Mutating a nanobody against a Veillonellaceae Tat pathway signal sequence domain protein

Target sequence: MHVKKIATALFFSVLMTAAVGASGTYWQYDANTQIDMKSAKVSYKSGEKILTFRTVETAEDSISYCTYVYNAAEQTIQLQRMVTKTPTHQYESTFYPESVRTGNATIKARAHMAEMLMQHLGH

Starting nanobody: QVQLQESGGGLVQPGGSLRLSCAASGRTSSSNAMSWFRQAPGKEREFVAVAIRIDSLTFYADSVQGRFTVSRDDAKNTVYLQMNSLKPEDTAVYYCAIKARSDSGGYYYYWGQGTQVTVSA

In silico complex, binder last:
Amino acid sequence: MHVKKIATALFFSVLMTAAVGASGTYWQYDANTQIDMKSAKVSYKSGEKILTFRTVETAEDSISYCTYVYNAAEQTIQLQRMVTKTPTHQYESTFYPESVRTGNATIKARAHMAEMLMQHLGH
Amino acid sequence: QVQLQESGGGLVQPGGSLRLSCAASGRTSSSNAMSWFRQAPGKEREFVAVAIRIDSLTFYADSVQGRFTVSRDDAKNTVYLQMNSLKPEDTAVYYCAIKARSDSGGYYYYWGQGTQVTVSA
Repeated sequence: MHVKKIATALFFSVLMTAAVGASGTYWQYDANTQIDMKSAKVSYKSGEKILTFRTVETAEDSISYCTYVYNAAEQTIQLQRMVTKTPTHQYESTFYPESVRTGNATIKARAHMAEMLMQHLGH
Repeated sequence: QVQLQESGGGLVQPGGSLRLSCAASGRTSSSNAMSWFRQAPGKEREFVAVAIRIDSLTFYADSVQGRFTVSRDDAKNTVYLQMNSLKPEDTAVYYCAIKARSDSGGYYYYWGQGTQVTVSA
């Protein structure tokens, strides 16, 4: 479990334009989490099913744009990229894949979300 | 404490429109997300729409996408739901909700008492 923090004071204008909530298809997974259904991709790597998807996650004074990679066969979940925006700042973070079996409650909750999304997609 | 007061519900014919309002009072200066939910008889409360202050985002349930529009006026601490092309299946009690910091420091959802929307068959 390692956190590689990449802090930047610069705004990513591309990310701001991608944050439009127009007619996109989002699933309200829980009170604070919108899953970008059009971002969900199932692919196969060495015969293993890989799910990649993005979320918009809301907190008191921030919004986070998250990209997840879930390997169901190996039971790993990765918050591959997270861009967090506050009223005044923007931060980017990247994380290594984490084992669902040995992970904390947060890791297990993310894996559960990924499983629910795969089920919703019919996979 | 935060208090939410909904208004604008009523009886409308299919295809009609209604505009709901929800004014927040009390300690409301930090509400990032202002949401609408609804509950039909015998069903669980379901998400309808949310207006998020940061990045001015809006999200909708699939069942209302393209028919309903959520907006907010932060100067008035008010969220609106414009409901067009109403269908009988939109009949429900509509609740607004915000998440705000309490005096004890925790972060809680505050709910309005609800307003009835009835779409006649």

The site is a patch of the target's strands, including Tyr26, Gln28, Gln34, Val56, Thr58, Ile63, Tyr65 and Lys85, bordered by loops that carry Ala31, Glu60 and Pro87. The nanobody meets the strands mainly through CDR2, with Phe47 of its framework against target Gln28, while CDR1 and CDR3 reach toward the loops. Residues are numbered sequentially along each chain, not by an antibody scheme.

All structures and binding effects here are computed, and none has been tested by experiment. Every mutation is in the nanobody. Each mutant is built on and compared with the reference, the best design so far, which is initially the starting sequence.

I52L + Y107L changes Ile52 in CDR2, which rests on target Thr58 and Ile63, and Tyr107 in CDR3, which lies against target Glu60. Predicted binding is weaker. The mutant has no reliable pose, so its contacts are unknown. Either the altered branching at 52 or the lost ring at 107 could be responsible.

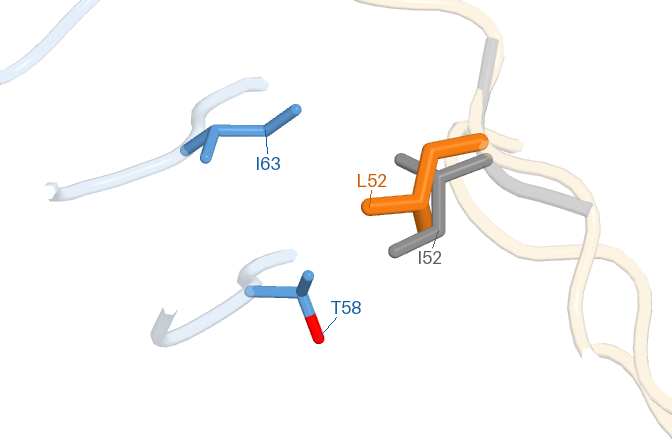
I52L beside target Thr58 and Ile63, with the old side chain in gray, the new one in orange and target residues in blue. The close-ups each come from a single predicted structure, whose polar contacts are dashed; the description keeps to bonds found in a majority of the models.

I54T + F59E alters two hydrophobic CDR2 residues. Ile54 nestles among target Asp61, Ser62, Ile63, Thr86 and Pro87, and Phe59 covers target Tyr26, Gln34 and Val56. The pair is expected to reduce affinity sharply, and no dependable complex emerges. Making both side chains polar probably sacrifices packing, and the glutamate may be costly to bury, but their shares cannot be separated.

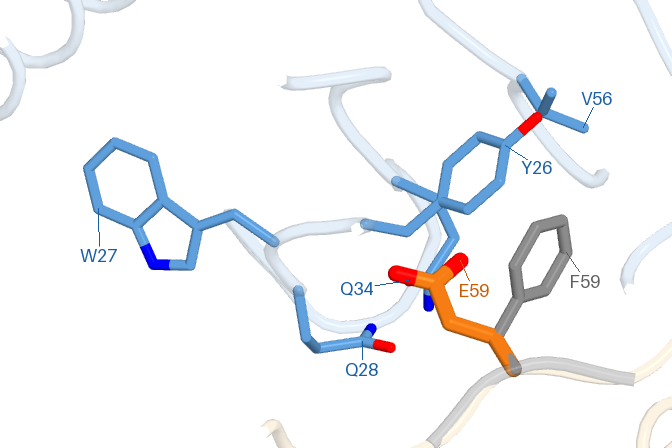
F59E, laid onto the reference pose, near target Tyr26, Gln34 and Val56.

S30N + D55G replaces Ser30 in CDR1, which has no lasting contact with the target, and Asp55 in CDR2, which hydrogen bonds to target Tyr65 and forms a salt bridge with target Lys85. Predicted binding is much weaker, and the nanobody's placement becomes uncertain. Glycine can make neither side-chain interaction, so it is the likelier cause, although it is not tested alone.

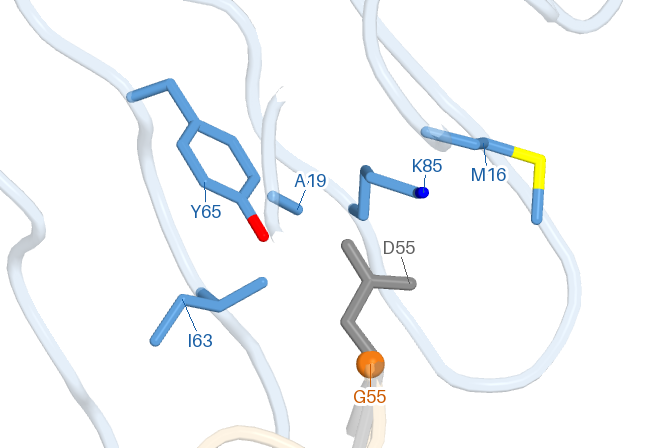
D55G, laid onto the reference pose, near target Ile63, Tyr65 and Lys85.

L57F puts an aromatic ring in place of the CDR2 leucine that leans on target Ile63. A large drop in affinity is expected. With no trustworthy pose to inspect, the reason is open, though the rigid ring may fit poorly among its present neighbors.

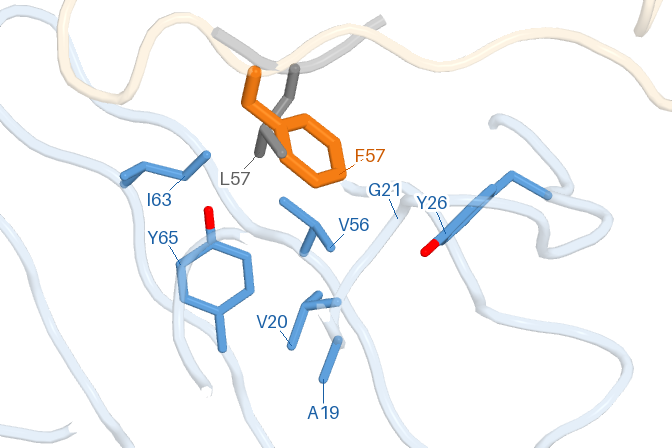
L57F with target Tyr26, Val56, Ile63 and Tyr65.

F59L + Y107H swaps the ring over target Tyr26, Gln34 and Val56 for leucine, and the tyrosine against target Glu60 for histidine. The mutant is predicted to bind more weakly. Both new residues keep the old partners, and binder Leu57 now reaches target Val56 as well. The contacts therefore do not explain the loss, and either mutation could account for it.

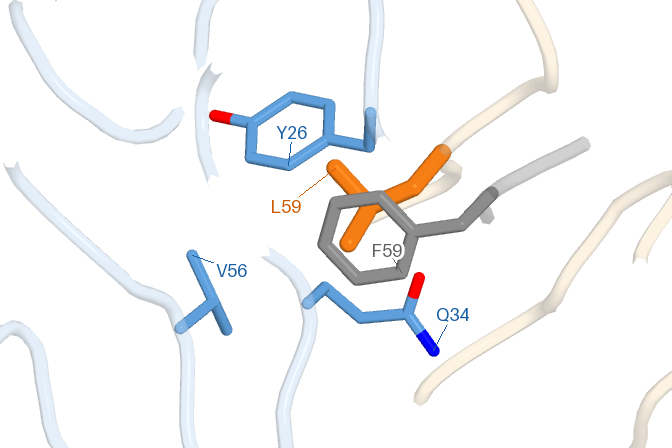
F59L with target Tyr26, Gln34 and Val56.

I52L now appears alone, changing only the shape of the side chain on target Thr58 and Ile63. It is expected to reduce affinity. Leu52 still touches both residues, but binder Leu57 loses its hold on target Ile63. Moving the branch one carbon outward seems to disturb the packing that these CDR2 residues share, and this may also have contributed to the result for I52L + Y107L.

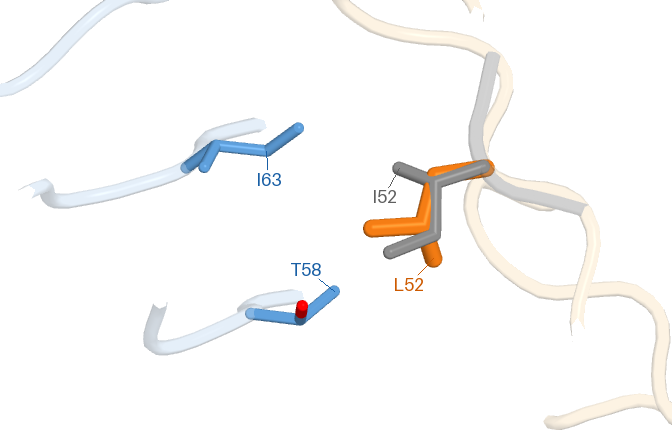
I52L with target Thr58 and Ile63.

Y109A removes a CDR3 ring that lies on target Ala31 and hydrogen bonds to its backbone. Predicted binding is stronger, and this mutant becomes the reference. Ala109 makes no persistent contact, but the rest of the loop rearranges its interactions. The backbone of binder Gly105 hydrogen bonds to target Asn32, and binder Gly106 forms a backbone-to-backbone hydrogen bond with target Ala31. Binder Arg101 adds packing to its salt bridge with target Glu60, while binder Tyr107 leaves that glutamate. The smaller side chain may let CDR3 settle more comfortably against the target's loop.

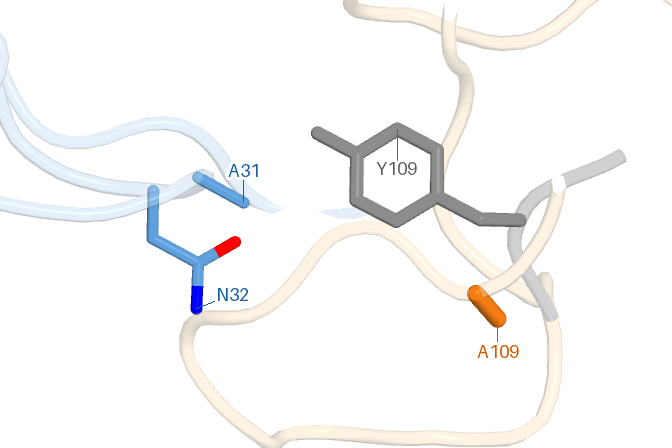
Y109A with target Ala31 and Asn32.

D55F, on the Y109A reference, replaces the aspartate that bonds with target Tyr65 and Lys85 and here also touches target Ile63. The expected loss of affinity is large, and no convincing binding mode remains. Phenylalanine has neither a charge for the lysine nor an oxygen to accept the tyrosine's hydrogen bond, which probably matters more than any packing it could add.

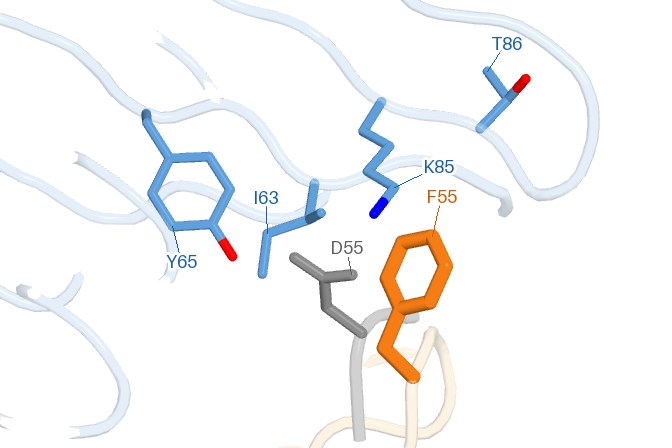
D55F with target Ile63, Tyr65, Lys85 and Thr86.

L57W brings the largest side chain to the position where leucine meets target Ile63. Predicted binding is far weaker. Trp57 packs against target Val56, Ile63 and Tyr65 and hydrogen bonds to Tyr65, but binder Ile52 loses contact with target Ile63. The indole may win its contacts by crowding the surrounding CDR2 residues, so touching more of the target need not mean a better fit.

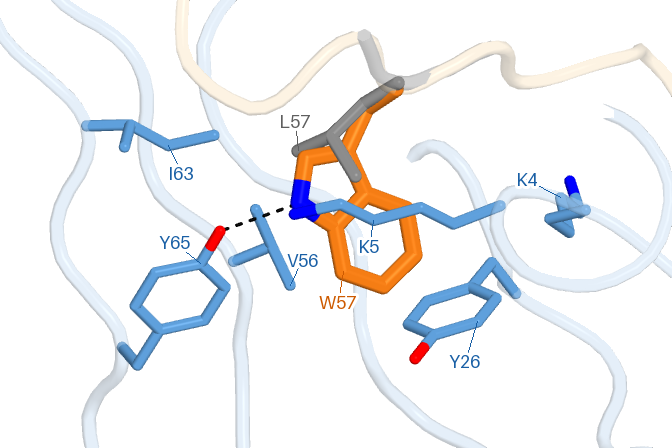
L57W, with the reference laid onto the new pose, near target Tyr26, Val56, Ile63 and Tyr65.

D55Y offers a ring with a hydroxyl in place of the carboxylate that engages target Tyr65 and Lys85. This is expected to reduce affinity greatly, and the pose is unresolved. A hydroxyl can hydrogen bond, but it is neutral and sits much farther from the backbone. Together with the glycine and phenylalanine mutants, this suggests a need for a short, negatively charged side chain.

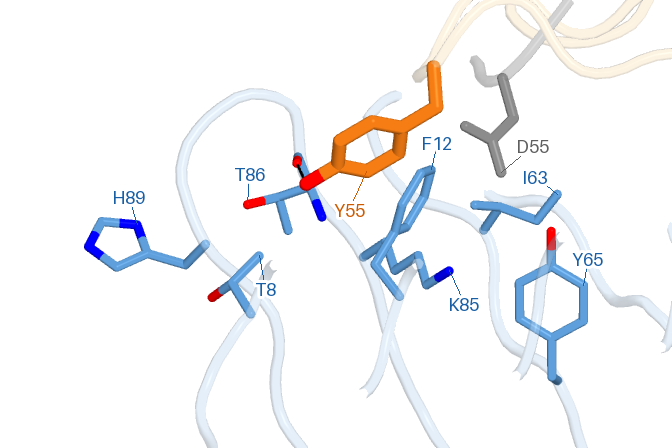
D55Y with target Ile63, Tyr65, Lys85 and Thr86.

I52R introduces a long, charged residue where isoleucine sits on target Thr58 and Ile63. Predicted binding falls steeply, with no well-defined complex. A spot that disfavors even leucine probably has little room for arginine and little to compensate its charge.

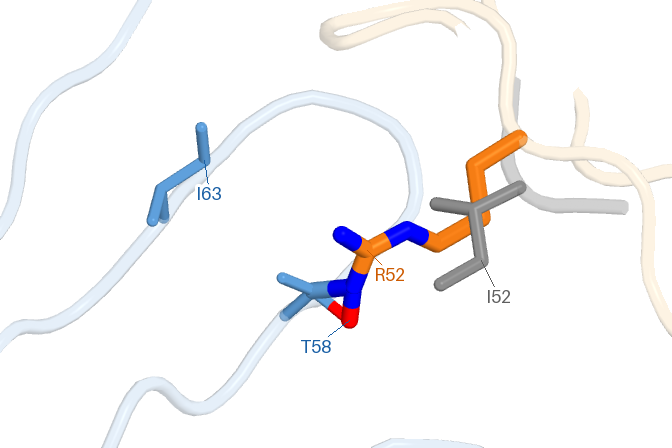
I52R with target Thr58 and Ile63.

A33P changes a CDR1 alanine that has no regular contact with the target. The mutant is expected to bind much more weakly and cannot be placed with confidence. No lost contact explains this. Proline restricts the backbone and lacks an amide hydrogen, so it may distort CDR1 next to binder Asn32, which does touch the target.

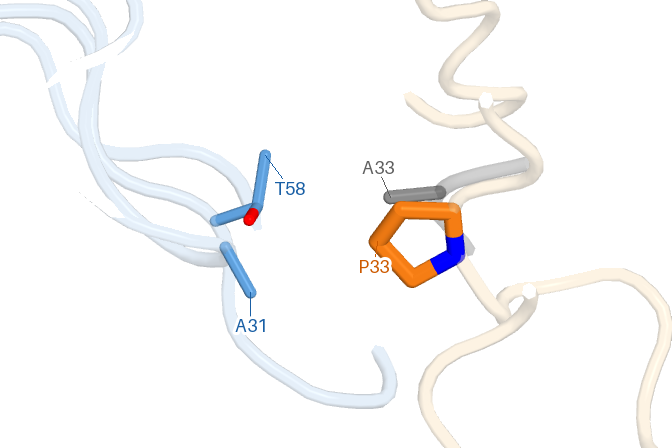
A33P, laid onto the reference pose, near target Ala31 and Thr58.

N32D converts that CDR1 asparagine, which hydrogen bonds to the backbone of target Ala59 and Ser62, into an acid of nearly the same shape. Predicted binding is much weaker, and the modeled pose is unreliable. Aspartate cannot donate hydrogen bonds to backbone carbonyls as the amide can. It would also bring a negative charge close to target Glu60 and Asp61, so repulsion may add to the loss.

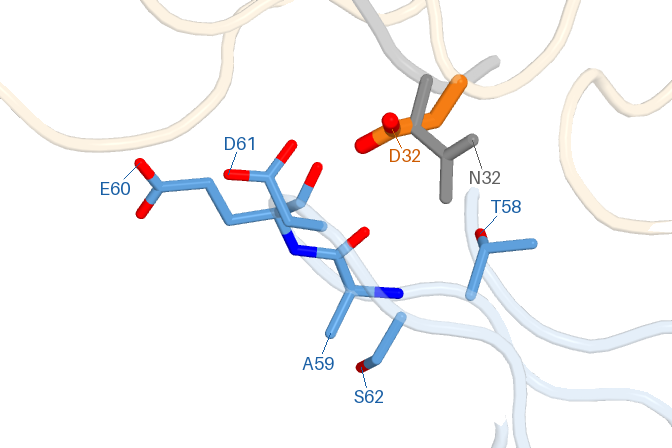
N32D with the target stretch from Thr58 to Ser62.

G106K adds a long side chain to the CDR3 glycine whose backbone bonds with that of target Ala31. Expected affinity is essentially unchanged, and the reference is kept. Lys106 finds no stable partner, and binder Gly105 and Tyr108 lose their contacts with target Asn32 and Ala31, respectively. Meanwhile, binder Ile54 gains contact with target Thr86, and binder Tyr107 returns to target Glu60. This part of CDR3 appears to have alternative arrangements of similar value.

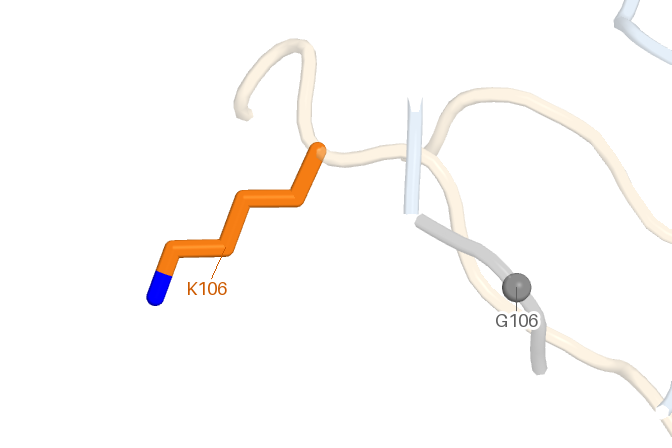
G106K, with the reference laid onto the new pose and no target residue close enough to draw.

R101I replaces the CDR3 arginine that both packs against target Glu60 and forms a salt bridge with it. The mutation is expected to reduce affinity. Ile101 still touches the glutamate but cannot pair with its charge, which points to the salt bridge as the useful part of the contact.

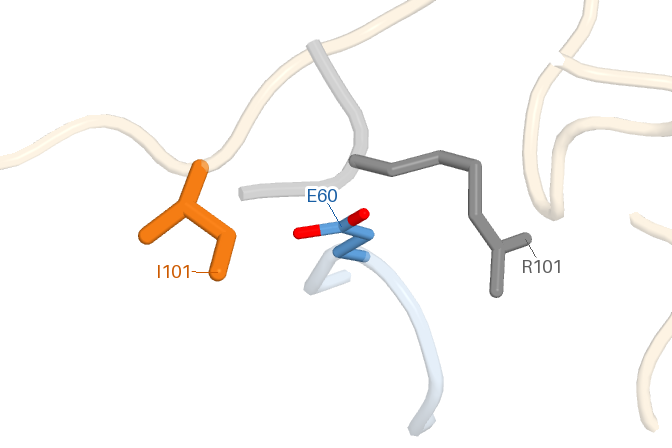
R101I, with the reference laid onto the new pose, beside target Glu60.

Y108F removes the hydroxyl from a CDR3 tyrosine resting on target Ala31. Predicted binding stays about the same, so the reference stands. The pose shifts, Phe108 has no consistent target contact, and the backbone hydrogen bonds from binder Gly105 and Gly106 disappear. As with G106K, binder Ile54 picks up target Thr86 and binder Tyr107 picks up target Glu60. Those glycine bonds thus seem replaceable and may not be the whole explanation for Y109A.

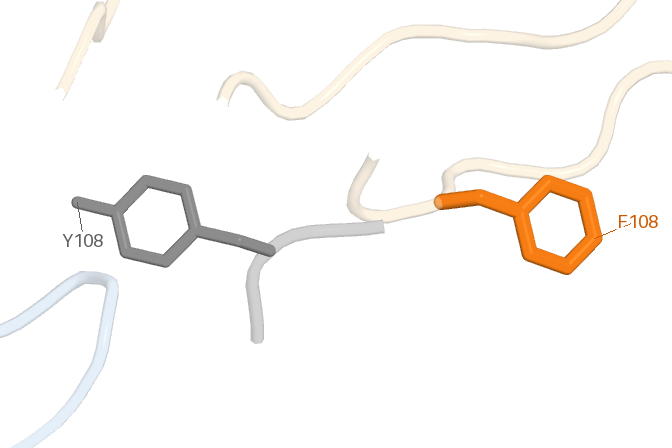
Y108F, with the reference laid onto the new pose and no target residue near enough to show.

L57Y + F59S changes two nearby CDR2 residues, the leucine on target Ile63 and the phenylalanine over target Tyr26, Gln34 and Val56. The combination is expected to enhance affinity and becomes the reference, retaining Y109A. Tyr57 spreads across target Val56, Ile63 and Tyr65, Ser59 keeps contact with target Tyr26, and both hydrogen bond to target Gln34. Binder Ile54 also gains target Thr86. Phenylalanine and tryptophan at 57 were each modeled with Phe59 still present, so shrinking 59 may make room for a ring, while the new hydroxyls satisfy the glutamine. Neither mutation is tested alone, and the credit belongs to the pair.

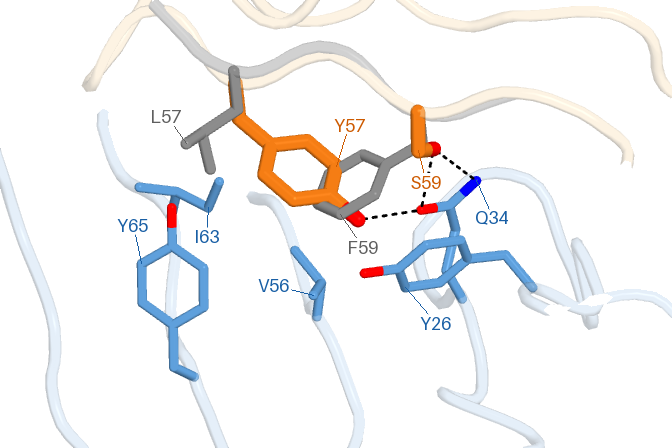
L57Y + F59S, with the previous reference laid onto the new pose, among target Tyr26, Gln34, Val56, Ile63 and Tyr65.

K99L + Y108D alters two CDR3 residues. Lys99 lies against target Ala31 and Asn32 and hydrogen bonds to the latter, and Tyr108 rests on target Ala31. Predicted binding is weaker. Leu99 keeps the packing without the hydrogen bond, and Asp108 only grazes the alanine. The pose shifts, and binder Ser104, Gly105 and Gly106 lose their backbone bonds to that target loop, although binder Tyr107 now touches target Ala59 and bonds to the backbone of target Glu60. The loosened hold on the loop may be the cause, as may the more negative charge near target Asp30, but neither mutation can be singled out.

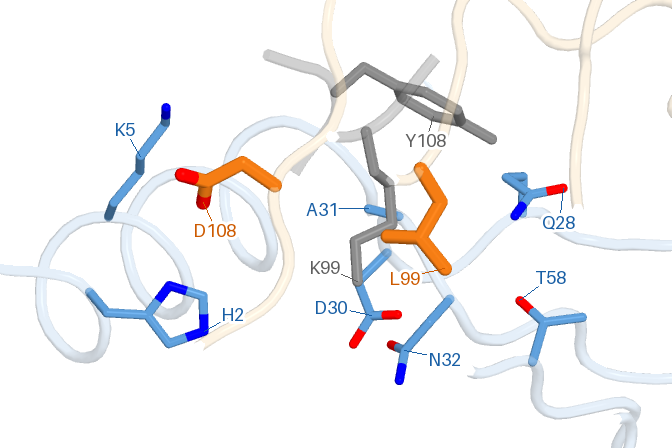
K99L + Y108D near target Gln28, Asp30, Ala31 and Asn32.

The best design overall is L57Y + F59S + Y109A. Its predicted binding is much stronger than that of the starting nanobody, and its interface is modeled with moderate confidence.

Final nanobody: QVQLQESGGGLVQPGGSLRLSCAASGRTSSSNAMSWFRQAPGKEREFVAVAIRIDSYTSYADSVQGRFTVSRDDAKNTVYLQMNSLKPEDTAVYYCAIKARSDSGGYYAYWGQGTQVTVSA

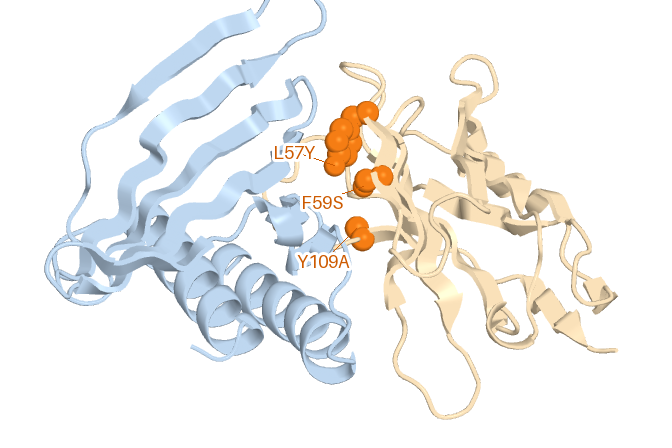
The whole final complex, with the target in pale blue, the nanobody in pale orange and the side chains changed by L57Y + F59S + Y109A as orange spheres.

The predictions favor a binder anchored by a closely fitted CDR2 around target Ile63. Binder position 52 prefers isoleucine to leucine or arginine, and Asp55 supplies a short acid for target Lys85 and Tyr65. Ile54 appears worth keeping against target Pro87 and its neighbors, though it was changed only in a double mutant. Positions 57 and 59 are best treated as a unit, with tyrosine and serine covering the hydrophobic patch and hydrogen bonding to target Gln34. Binder Phe47 on target Gln28, and binder Asp62 on target Gly24 and Thr25, add framework contacts whose value was not probed.

At the target's acidic loop, the models favor a neutral hydrogen bond donor at binder Asn32 and a positive charge at binder Arg101. Near target Ala31 and Asn32, they prefer alanine to tyrosine at binder position 109 and tolerate lysine at 106 or phenylalanine at 108. The changes they argue against are an acid at 32, proline at 33, loss of the charge at 55 or 101, a large ring at 57 while Phe59 remains, and the combination K99L + Y108D.